# An antibody Fv against a PadR family regulator

The starting design was an antibody Fv set against helices and loops of a PadR family transcriptional regulator from Micrococcales, possibly a single domain. Every structure and binding outcome here was computed, not measured.

Target sequence: MLPLVVLQLIQQEESYGYELVERLTALDLEVSTGLVYPVLNRLERDSLVTTFSRSSPSGPPRKYFALTDAGEIALAVARHQWEQTATAVSEAIELERQ

Starting design: VH: EVQLVESGGGLVKPGGSLKLSCTASGFTFSDYDMSWVRQTPEKRLEWVAFIENKDGKTYYPDTVKGRFTISRDNAENTLYLQMSSLKSEDTAIYYCARGGMDGLDYWGLGTTLTVSS VL: DIQMTQSPSSLSASLGGRVTITCKASQDIEKDLAWYQHKPGKGPRLLIHYASLREPGIPSRFSGSGSGRDYSFSISNLEPEDVATYYCLQTYGSYSFGAGTKLELK

Predicted structure:
Amino acid sequence: MLPLVVLQLIQQEESYGYELVERLTALDLEVSTGLVYPVLNRLERDSLVTTFSRSSPSGPPRKYFALTDAGEIALAVARHQWEQTATAVSEAIELERQ
Amino acid sequence: EVQLVESGGGLVKPGGSLKLSCTASGFTFSDYDMSWVRQTPEKRLEWVAFIENKDGKTYYPDTVKGRFTISRDNAENTLYLQMSSLKSEDTAIYYCARGGMDGLDYWGLGTTLTVSS
Amino acid sequence: DIQMTQSPSSLSASLGGRVTITCKASQDIEKDLAWYQHKPGKGPRLLIHYASLREPGIPSRFSGSGSGRDYSFSISNLEPEDVATYYCLQTYGSYSFGAGTKLELK
Repeated sequence: MLPLVVLQLIQQEESYGYELVERLTALDLEVSTGLVYPVLNRLERDSLVTTFSRSSPSGPPRKYFALTDAGEIALAVARHQWEQTATAVSEAIELERQ
Repeated sequence: EVQLVESGGGLVKPGGSLKLSCTASGFTFSDYDMSWVRQTPEKRLEWVAFIENKDGKTYYPDTVKGRFTISRDNAENTLYLQMSSLKSEDTAIYYCARGGMDGLDYWGLGTTLTVSS
Repeated sequence: DIQMTQSPSSLSASLGGRVTITCKASQDIEKDLAWYQHKPGKGPRLLIHYASLREPGIPSRFSGSGSGRDYSFSISNLEPEDVATYYCLQTYGSYSFGAGTKLELK
């Protein structure tokens, strides 16, 4: 679930690591850097996101994240799987009410 | 436990060369950027080199650019700093540091380089 | 280059007291600022990153704040193990450190 939300937020707007933590918190997903940073590292290692910088080439810059083409595909698949899960959960809850 | 152990420091004459090593353990070395930072005799901290984990891209301040080369061997969990054309100003304790998203989050104990006639 | 002006250069305070150290950047660094504790014979220890976020295992008596160019670091309820030199580091552009603040107990 967290990887899906992270990919979705990056697709909407390229962000650096702590900015993503703030954006997740604004969605009432109380997360820490200890939860978010490993997800970002794995997404980068899997080539679903890539990094770029806005600052001088003379030093290590702030790292921003963007989706790759593979990341866009992974996001679409994960969104579809989530929609199927959400439908199934809703159906199960409706059965209990009966 | 994260551990970083520097070695290879010593006494070198001006114009000389020396290679420092840093052996890493307790974490997946290839997942992290790495850096060298030095402490001068005046107790100032100065960043001297940085290497990215993904593309191996390197960065240096102007004070050492062209004289220092950072490199890594992920199979041996080892970071290197090749120093040449050494000056007395390069005398310092050299620290190996791990680069996470939190910044330089773990440091070694340092190894001392003295550049003197 | 981004210059960090750290004040004061030294402090003397009593056990149980509170101290505050400041760093001012030569430009806006967007909270890309960390605070380190350094004791002789050891490597620097990361205390706080992103201006205010404590690292795991760092006691709440250590705190940081600030934005833009102006940043502060405070230690409350001072203990003997807090005797050290403290440094800020900006990581917004090419890395640079403040000059350090040596803390001693009275």

Residues are numbered sequentially along each chain. Heavy-chain Trp47, Phe50 and Tyr59 and light-chain Tyr95 gathered around Pro60, in a target loop. Heavy-chain Met101 lay against target Tyr37, Leu40 and Phe65, and light-chain Tyr50 against target Tyr16 and Tyr18. Acidic binder residues paired with target Arg45, Arg62 and Lys63.

## 1. Heavy-chain 31

With tyrosine in place of heavy-chain Asp31, predicted binding ended up worse. This CDR-H1 aspartate had formed a salt bridge with target Arg45, which neutral tyrosine cannot do. The mutant could not be placed reliably, so blaming the lost charge is an inference.

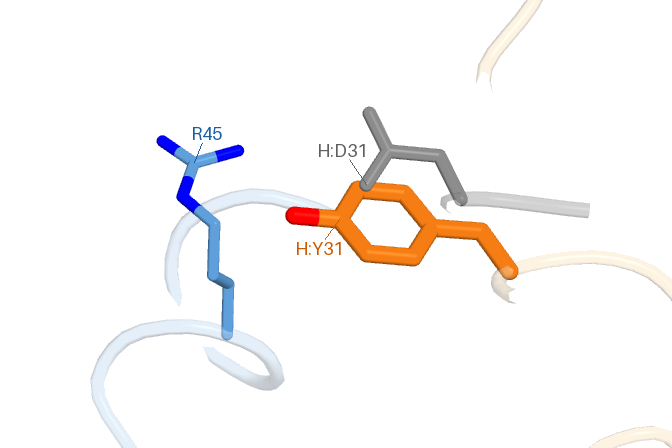
Tyrosine in place of heavy-chain Asp31 near target Arg45, with the old side chain gray, the new one orange and target residues blue. Here and below, any dashes link polar atoms that lie close in one sampled model; the text follows the consensus of the predictions, so the two can differ.

## 2. Heavy-chain 59, light-chain 50

Histidine in place of heavy-chain Tyr59, with phenylalanine in place of light-chain Tyr50, was predicted to bind worse than the working design. The former tyrosine (CDR-H2) had covered target Gly59, Pro60 and Pro61; the latter (CDR-L2) had hydrogen-bonded to target Tyr16. No dependable pose emerged, and either mutation could have been responsible.

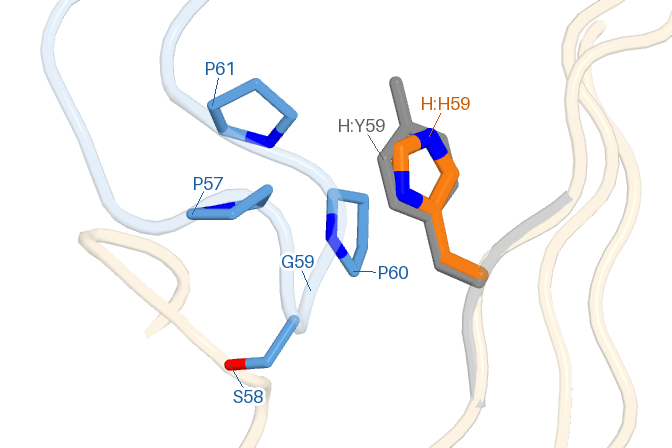
Histidine in place of heavy-chain Tyr59, overlaid on the earlier pose beside target Pro57 to Pro61.

## 3. Heavy-chain 50 and 59

With isoleucine in place of heavy-chain Phe50 and arginine in place of heavy-chain Tyr59, modelled binding trailed the working design badly. Both rings had rested on target Pro60, and aromatic faces suit proline. Losing both may have undone that packing, though the pose was uncertain.

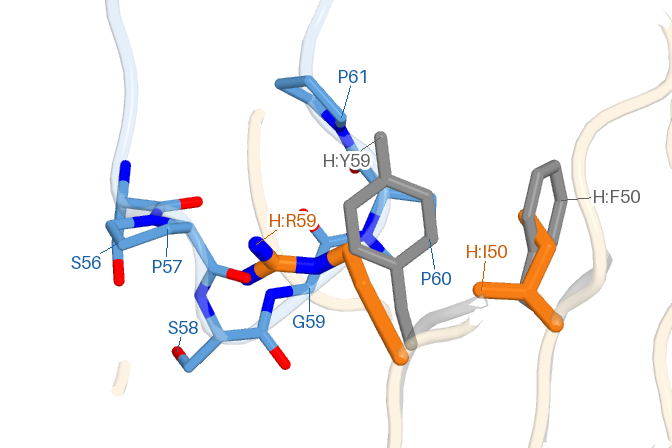
Isoleucine and arginine in place of heavy-chain Phe50 and Tyr59, overlaid on the earlier pose beside target Ser56 to Pro61.

## 4. Heavy-chain 59

The mutant with glutamine in place of heavy-chain Tyr59 underperformed the working design in the prediction. Its position was unresolved, but a flexible polar side chain probably covered the target's prolines less well than a ring.

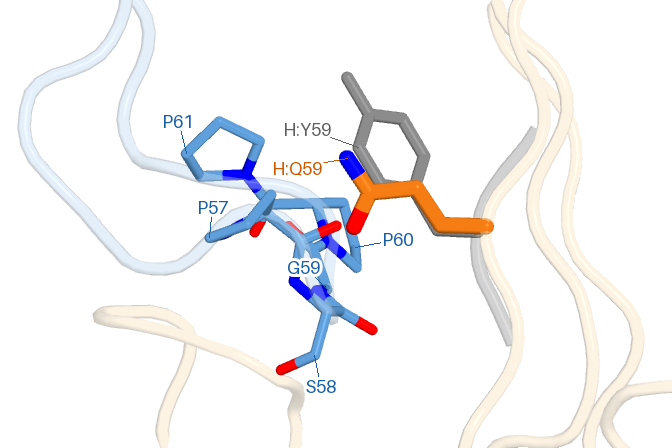
Glutamine in place of heavy-chain Tyr59, overlaid on the earlier pose beside target Pro57 to Pro61.

## 5. Heavy-chain 59, light-chain 32 and 95

Isoleucine in place of both heavy-chain Tyr59 and light-chain Asp32, with asparagine in place of light-chain Tyr95, sent predicted binding sharply downward. Two rings on target Pro60 and a charge paired with target Arg62 went at once, leaving no reliable pose and no way to divide the blame.

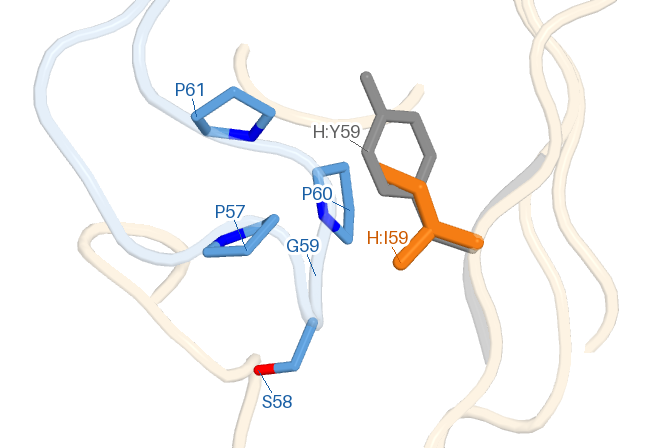
Isoleucine in place of heavy-chain Tyr59, overlaid on the earlier pose beside target Pro57 to Pro61.

## 6. Heavy-chain 31 and 50, light-chain 94

Asparagine in place of heavy-chain Asp31, serine in place of heavy-chain Phe50 and methionine in place of light-chain Ser94 were a large step backward in predicted binding. The serine had only grazed target Ser58 and Gly59, so losing the partners of target Arg45 and Pro60 seemed likelier causes, although no trustworthy pose confirmed this.

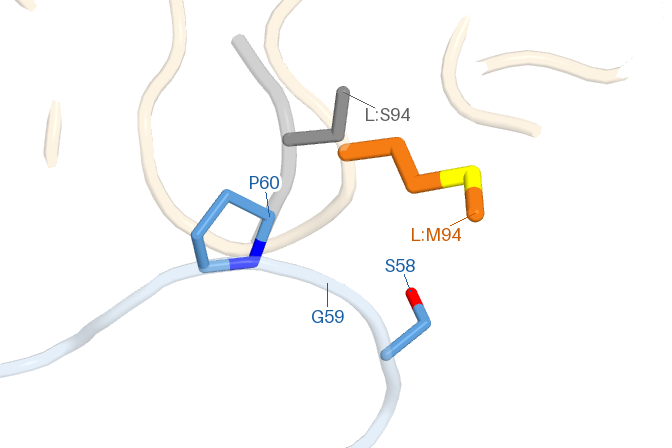
Methionine in place of light-chain Ser94 near target Ser58, Gly59 and Pro60.

## 7. Heavy-chain 50, light-chain 93 and 94

With threonine in place of heavy-chain Phe50, glutamate in place of light-chain Gly93 and lysine in place of light-chain Ser94, predicted binding ended up about the same. Threonine still touched target Pro60, while the longer CDR-L3 side chains reached target Pro57 and Ser58. Light-chain Lys31 paired with target Glu22, but heavy-chain Asp102 left target Tyr37. Gains and losses may have cancelled, and the mutations were not kept.

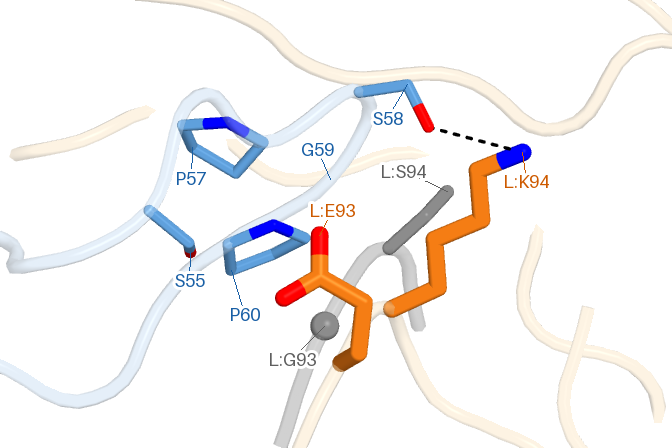
Glutamate and lysine in place of light-chain Gly93 and Ser94 near target Pro57 to Pro60.

## 8. Light-chain 50

According to the prediction, serine in place of light-chain Tyr50 bound worse than the working design. The pose was unreliable, but serine was presumably too small to reproduce the ring's packing against target Tyr16 and Tyr18.

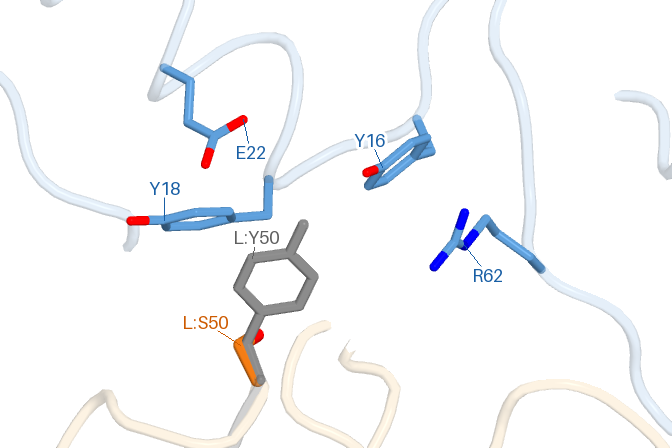
Serine in place of light-chain Tyr50, overlaid on the earlier pose near target Tyr16, Tyr18, Glu22 and Arg62.

## 9. Light-chain 93

With glutamine in place of light-chain Gly93, modelled binding resembled that of the working design. Glycine had made no consistent contact, and glutamine merely brushed target Ser56 and Pro60. It apparently added little and was not kept.

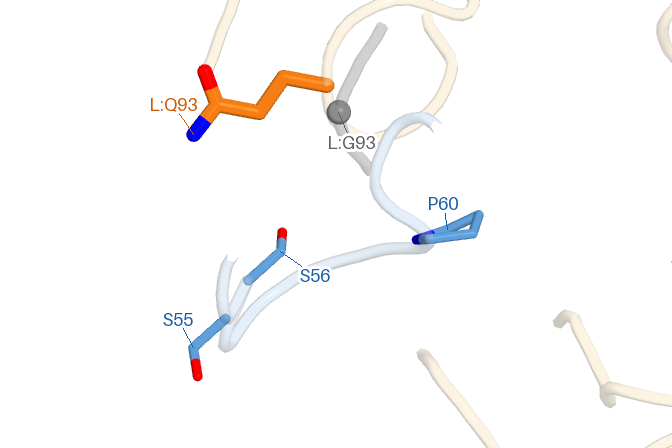
Glutamine in place of light-chain Gly93 near target Ser55, Ser56 and Pro60.

## 10. Heavy-chain 31, light-chain 50

The mutant with leucine in place of both heavy-chain Asp31 and light-chain Tyr50 fell short of the working design in predicted binding. Leucine offered neither a charge for target Arg45 nor a ring for target Tyr16 and Tyr18. Either loss could have mattered, and the pose remained unclear.

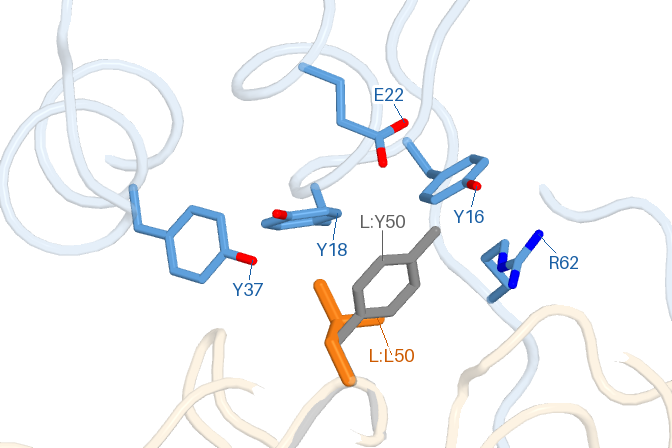
Leucine in place of light-chain Tyr50, overlaid on the earlier pose near target Tyr16, Tyr18 and Tyr37.

## 11. Heavy-chain 31, 33 and 59

Serine, threonine and isoleucine in place of heavy-chain Asp31, Asp33 and Tyr59, respectively, moved predicted binding steeply downward. The charges facing target Arg45 and Lys63 disappeared along with a ring on the proline loop. Without a credible pose, their effects could not be separated.

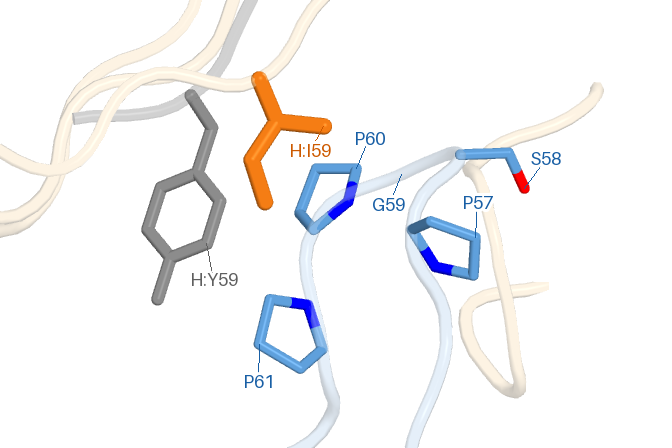
Isoleucine in place of heavy-chain Tyr59 near target Pro57 to Pro61.

## 12. Heavy-chain 50 and 59, light-chain 94

Tryptophan in place of heavy-chain Phe50, leucine in place of heavy-chain Tyr59 and valine in place of light-chain Ser94 were neither a gain nor a loss in predicted binding. Tryptophan covered target Pro60 and Pro61, leucine met Pro57 and Gly59, and valine touched Ser58. The larger ring may have taken over part of the tyrosine's role. The working design stayed unchanged.

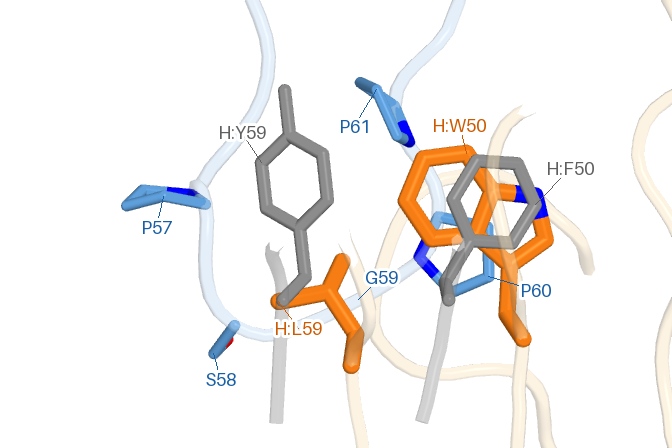
Tryptophan and leucine in place of heavy-chain Phe50 and Tyr59 near target Pro57 to Pro61.

## 13. Heavy-chain 100, light-chain 95

With isoleucine in place of heavy-chain Gly100 and tryptophan in place of light-chain Tyr95, predicted binding ended up better, and this became the working design. Where glycine had made no steady contact, isoleucine gave CDR-H3 a nonpolar surface against target Thr33 and Tyr37. Tryptophan stayed on target Pro60. Heavy-chain Met101 shifted from target Phe65 toward Tyr18 and Thr33, and heavy-chain Asp102 replaced light-chain Tyr50 in hydrogen-bonding to target Tyr16. The added packing plausibly helped, but neither mutation was tested alone.

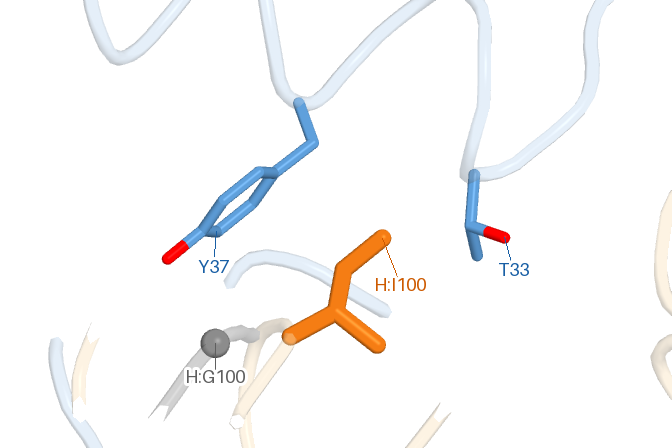
Isoleucine in place of heavy-chain Gly100 near target Thr33 and Tyr37.

## 14. Heavy-chain 31, 59 and 100

Serine, asparagine and leucine in place of heavy-chain Asp31, Tyr59 and Ile100, respectively, were predicted to bind far worse than the working design. No convincing pose was found. Because the partners of target Arg45 and the proline loop also changed, this said little about leucine's fit against target Thr33 and Tyr37.

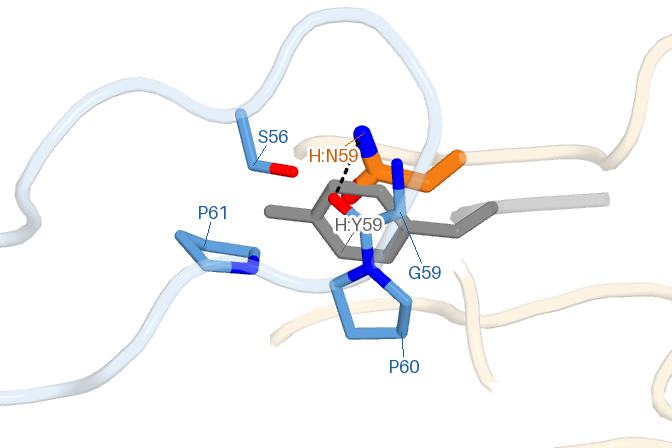
Asparagine in place of heavy-chain Tyr59 near target Ser56 and Gly59 to Pro61.

## 15. Heavy-chain 101

With phenylalanine in place of heavy-chain Met101, modelled binding surpassed that of the working design, and the mutation was carried forward. The ring kept methionine's contacts with target Gly17, Tyr18, Thr33 and Tyr37 and also reached Leu40 and Phe65. A broad, rigid side chain probably filled this largely nonpolar patch better. Backbone hydrogen bonds also appeared, linking heavy-chain Asp31 with target Tyr37 and heavy-chain Ile100 with target Tyr18.

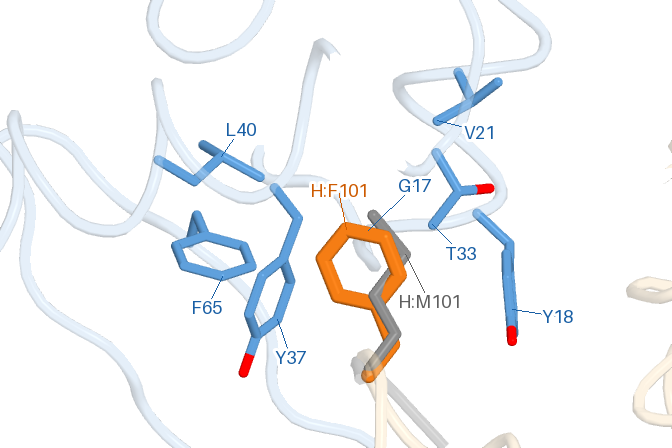
Phenylalanine in place of heavy-chain Met101 among target Tyr18, Thr33, Tyr37, Leu40 and Phe65.

## 16. Heavy-chain 55 and 99, light-chain 29

The mutant with glycine in place of heavy-chain Asp55, asparagine in place of heavy-chain Gly99 and valine in place of light-chain Ile29 outperformed the working design in the prediction and replaced it. None of the three had more than glancing target contact, before or after. Heavy-chain Asp102 and light-chain Leu53 settled against target Tyr18, while heavy-chain Lys54 lost a salt bridge to target Glu44 and heavy-chain Phe101 left target Phe65. These contacts did not clearly explain the gain.

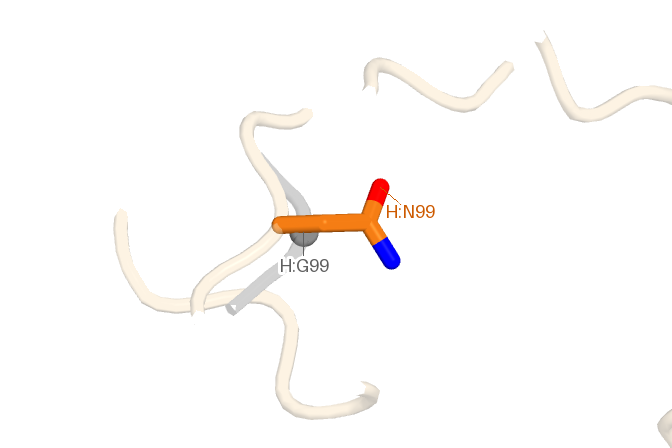
Asparagine in place of heavy-chain Gly99, with no target residue close enough to draw.

## 17. Heavy-chain 59

Aspartate in place of heavy-chain Tyr59 drove predicted binding far downward. It hydrogen-bonded to the backbone of target Gly59 but gave up the packing on Pro60 and Pro61, and contacts with target Tyr18, Tyr37 and Arg62 were lost elsewhere. One polar bond was apparently a poor substitute for a broad nonpolar face.

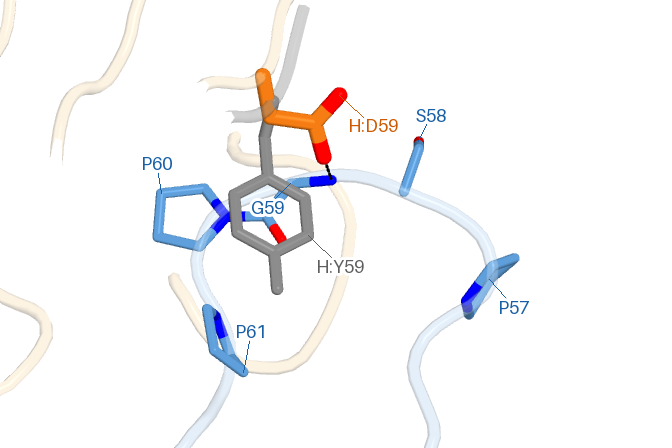
Aspartate in place of heavy-chain Tyr59 near target Pro57 to Pro61.

## 18. Heavy-chain 101, light-chain 49 and 94

Isoleucine in place of heavy-chain Phe101, phenylalanine in place of light-chain His49 and methionine in place of light-chain Ser94 were a major step backward in predicted binding. Isoleucine touched target Tyr16 but no longer reached Leu40. The other two mutations retained or added packing but forfeited hydrogen bonds: the framework histidine's to target Tyr18 and Thr33, and a backbone bond between the serine and target Ser58. Any of these losses could have contributed.

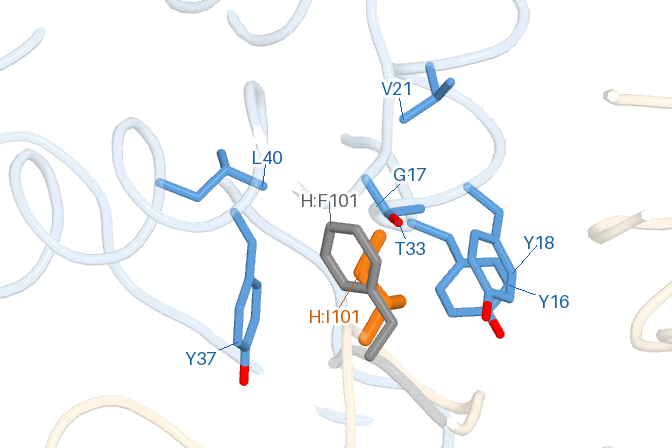
Isoleucine in place of heavy-chain Phe101 among target Tyr16, Tyr18, Thr33, Tyr37 and Leu40.

## The final design and what the target wanted

Mutant 16 was the best overall, predicted to bind far better than the start, with moderate confidence in its interface. It carried heavy-chain Gly55, Asn99, Ile100 and Phe101 and light-chain Val29 and Trp95.

Final design: VH: EVQLVESGGGLVKPGGSLKLSCTASGFTFSDYDMSWVRQTPEKRLEWVAFIENKGGKTYYPDTVKGRFTISRDNAENTLYLQMSSLKSEDTAIYYCARNIFDGLDYWGLGTTLTVSS VL: DIQMTQSPSSLSASLGGRVTITCKASQDVEKDLAWYQHKPGKGPRLLIHYASLREPGIPSRFSGSGSGRDYSFSISNLEPEDVATYYCLQTYGSWSFGAGTKLELK

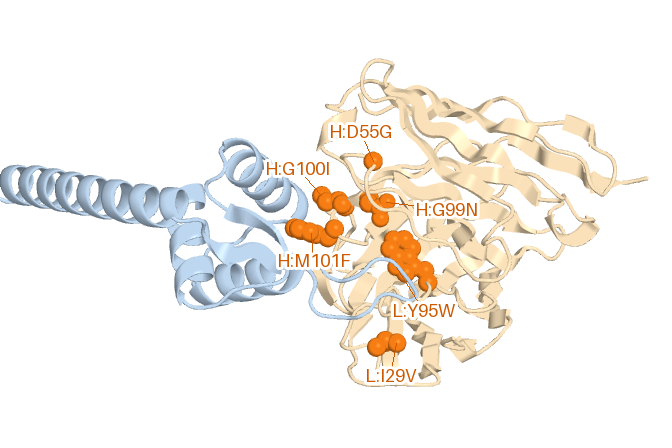
The final complex, with the target pale blue, the binder pale orange and side chains differing from the start as orange spheres.

The predictions favored nonpolar bulk against target Tyr18, Thr33, Tyr37 and Leu40, most clearly phenylalanine at heavy-chain 101, with isoleucine beside it at 100. They favored aromatic cover for the target's Pro60 loop from heavy-chain 47, 50 and 59 and light-chain 95, although heavy-chain 50 and 59 tolerated some combined replacements. Around target Tyr16 and Tyr18, the preferred design kept tyrosine at light-chain 50 and a hydrogen-bonding histidine at light-chain 49. It also kept acids at heavy-chain 31 and 33 and light-chain 30 and 32, facing target Arg45, Lys63 and Arg62, though only heavy-chain 31 was tested alone.

The predictions argued against polar or charged replacements for heavy-chain Tyr59, shrinking light-chain Tyr50 and neutralizing heavy-chain Asp31. Larger side chains at light-chain 93 and 94 brought no evident benefit.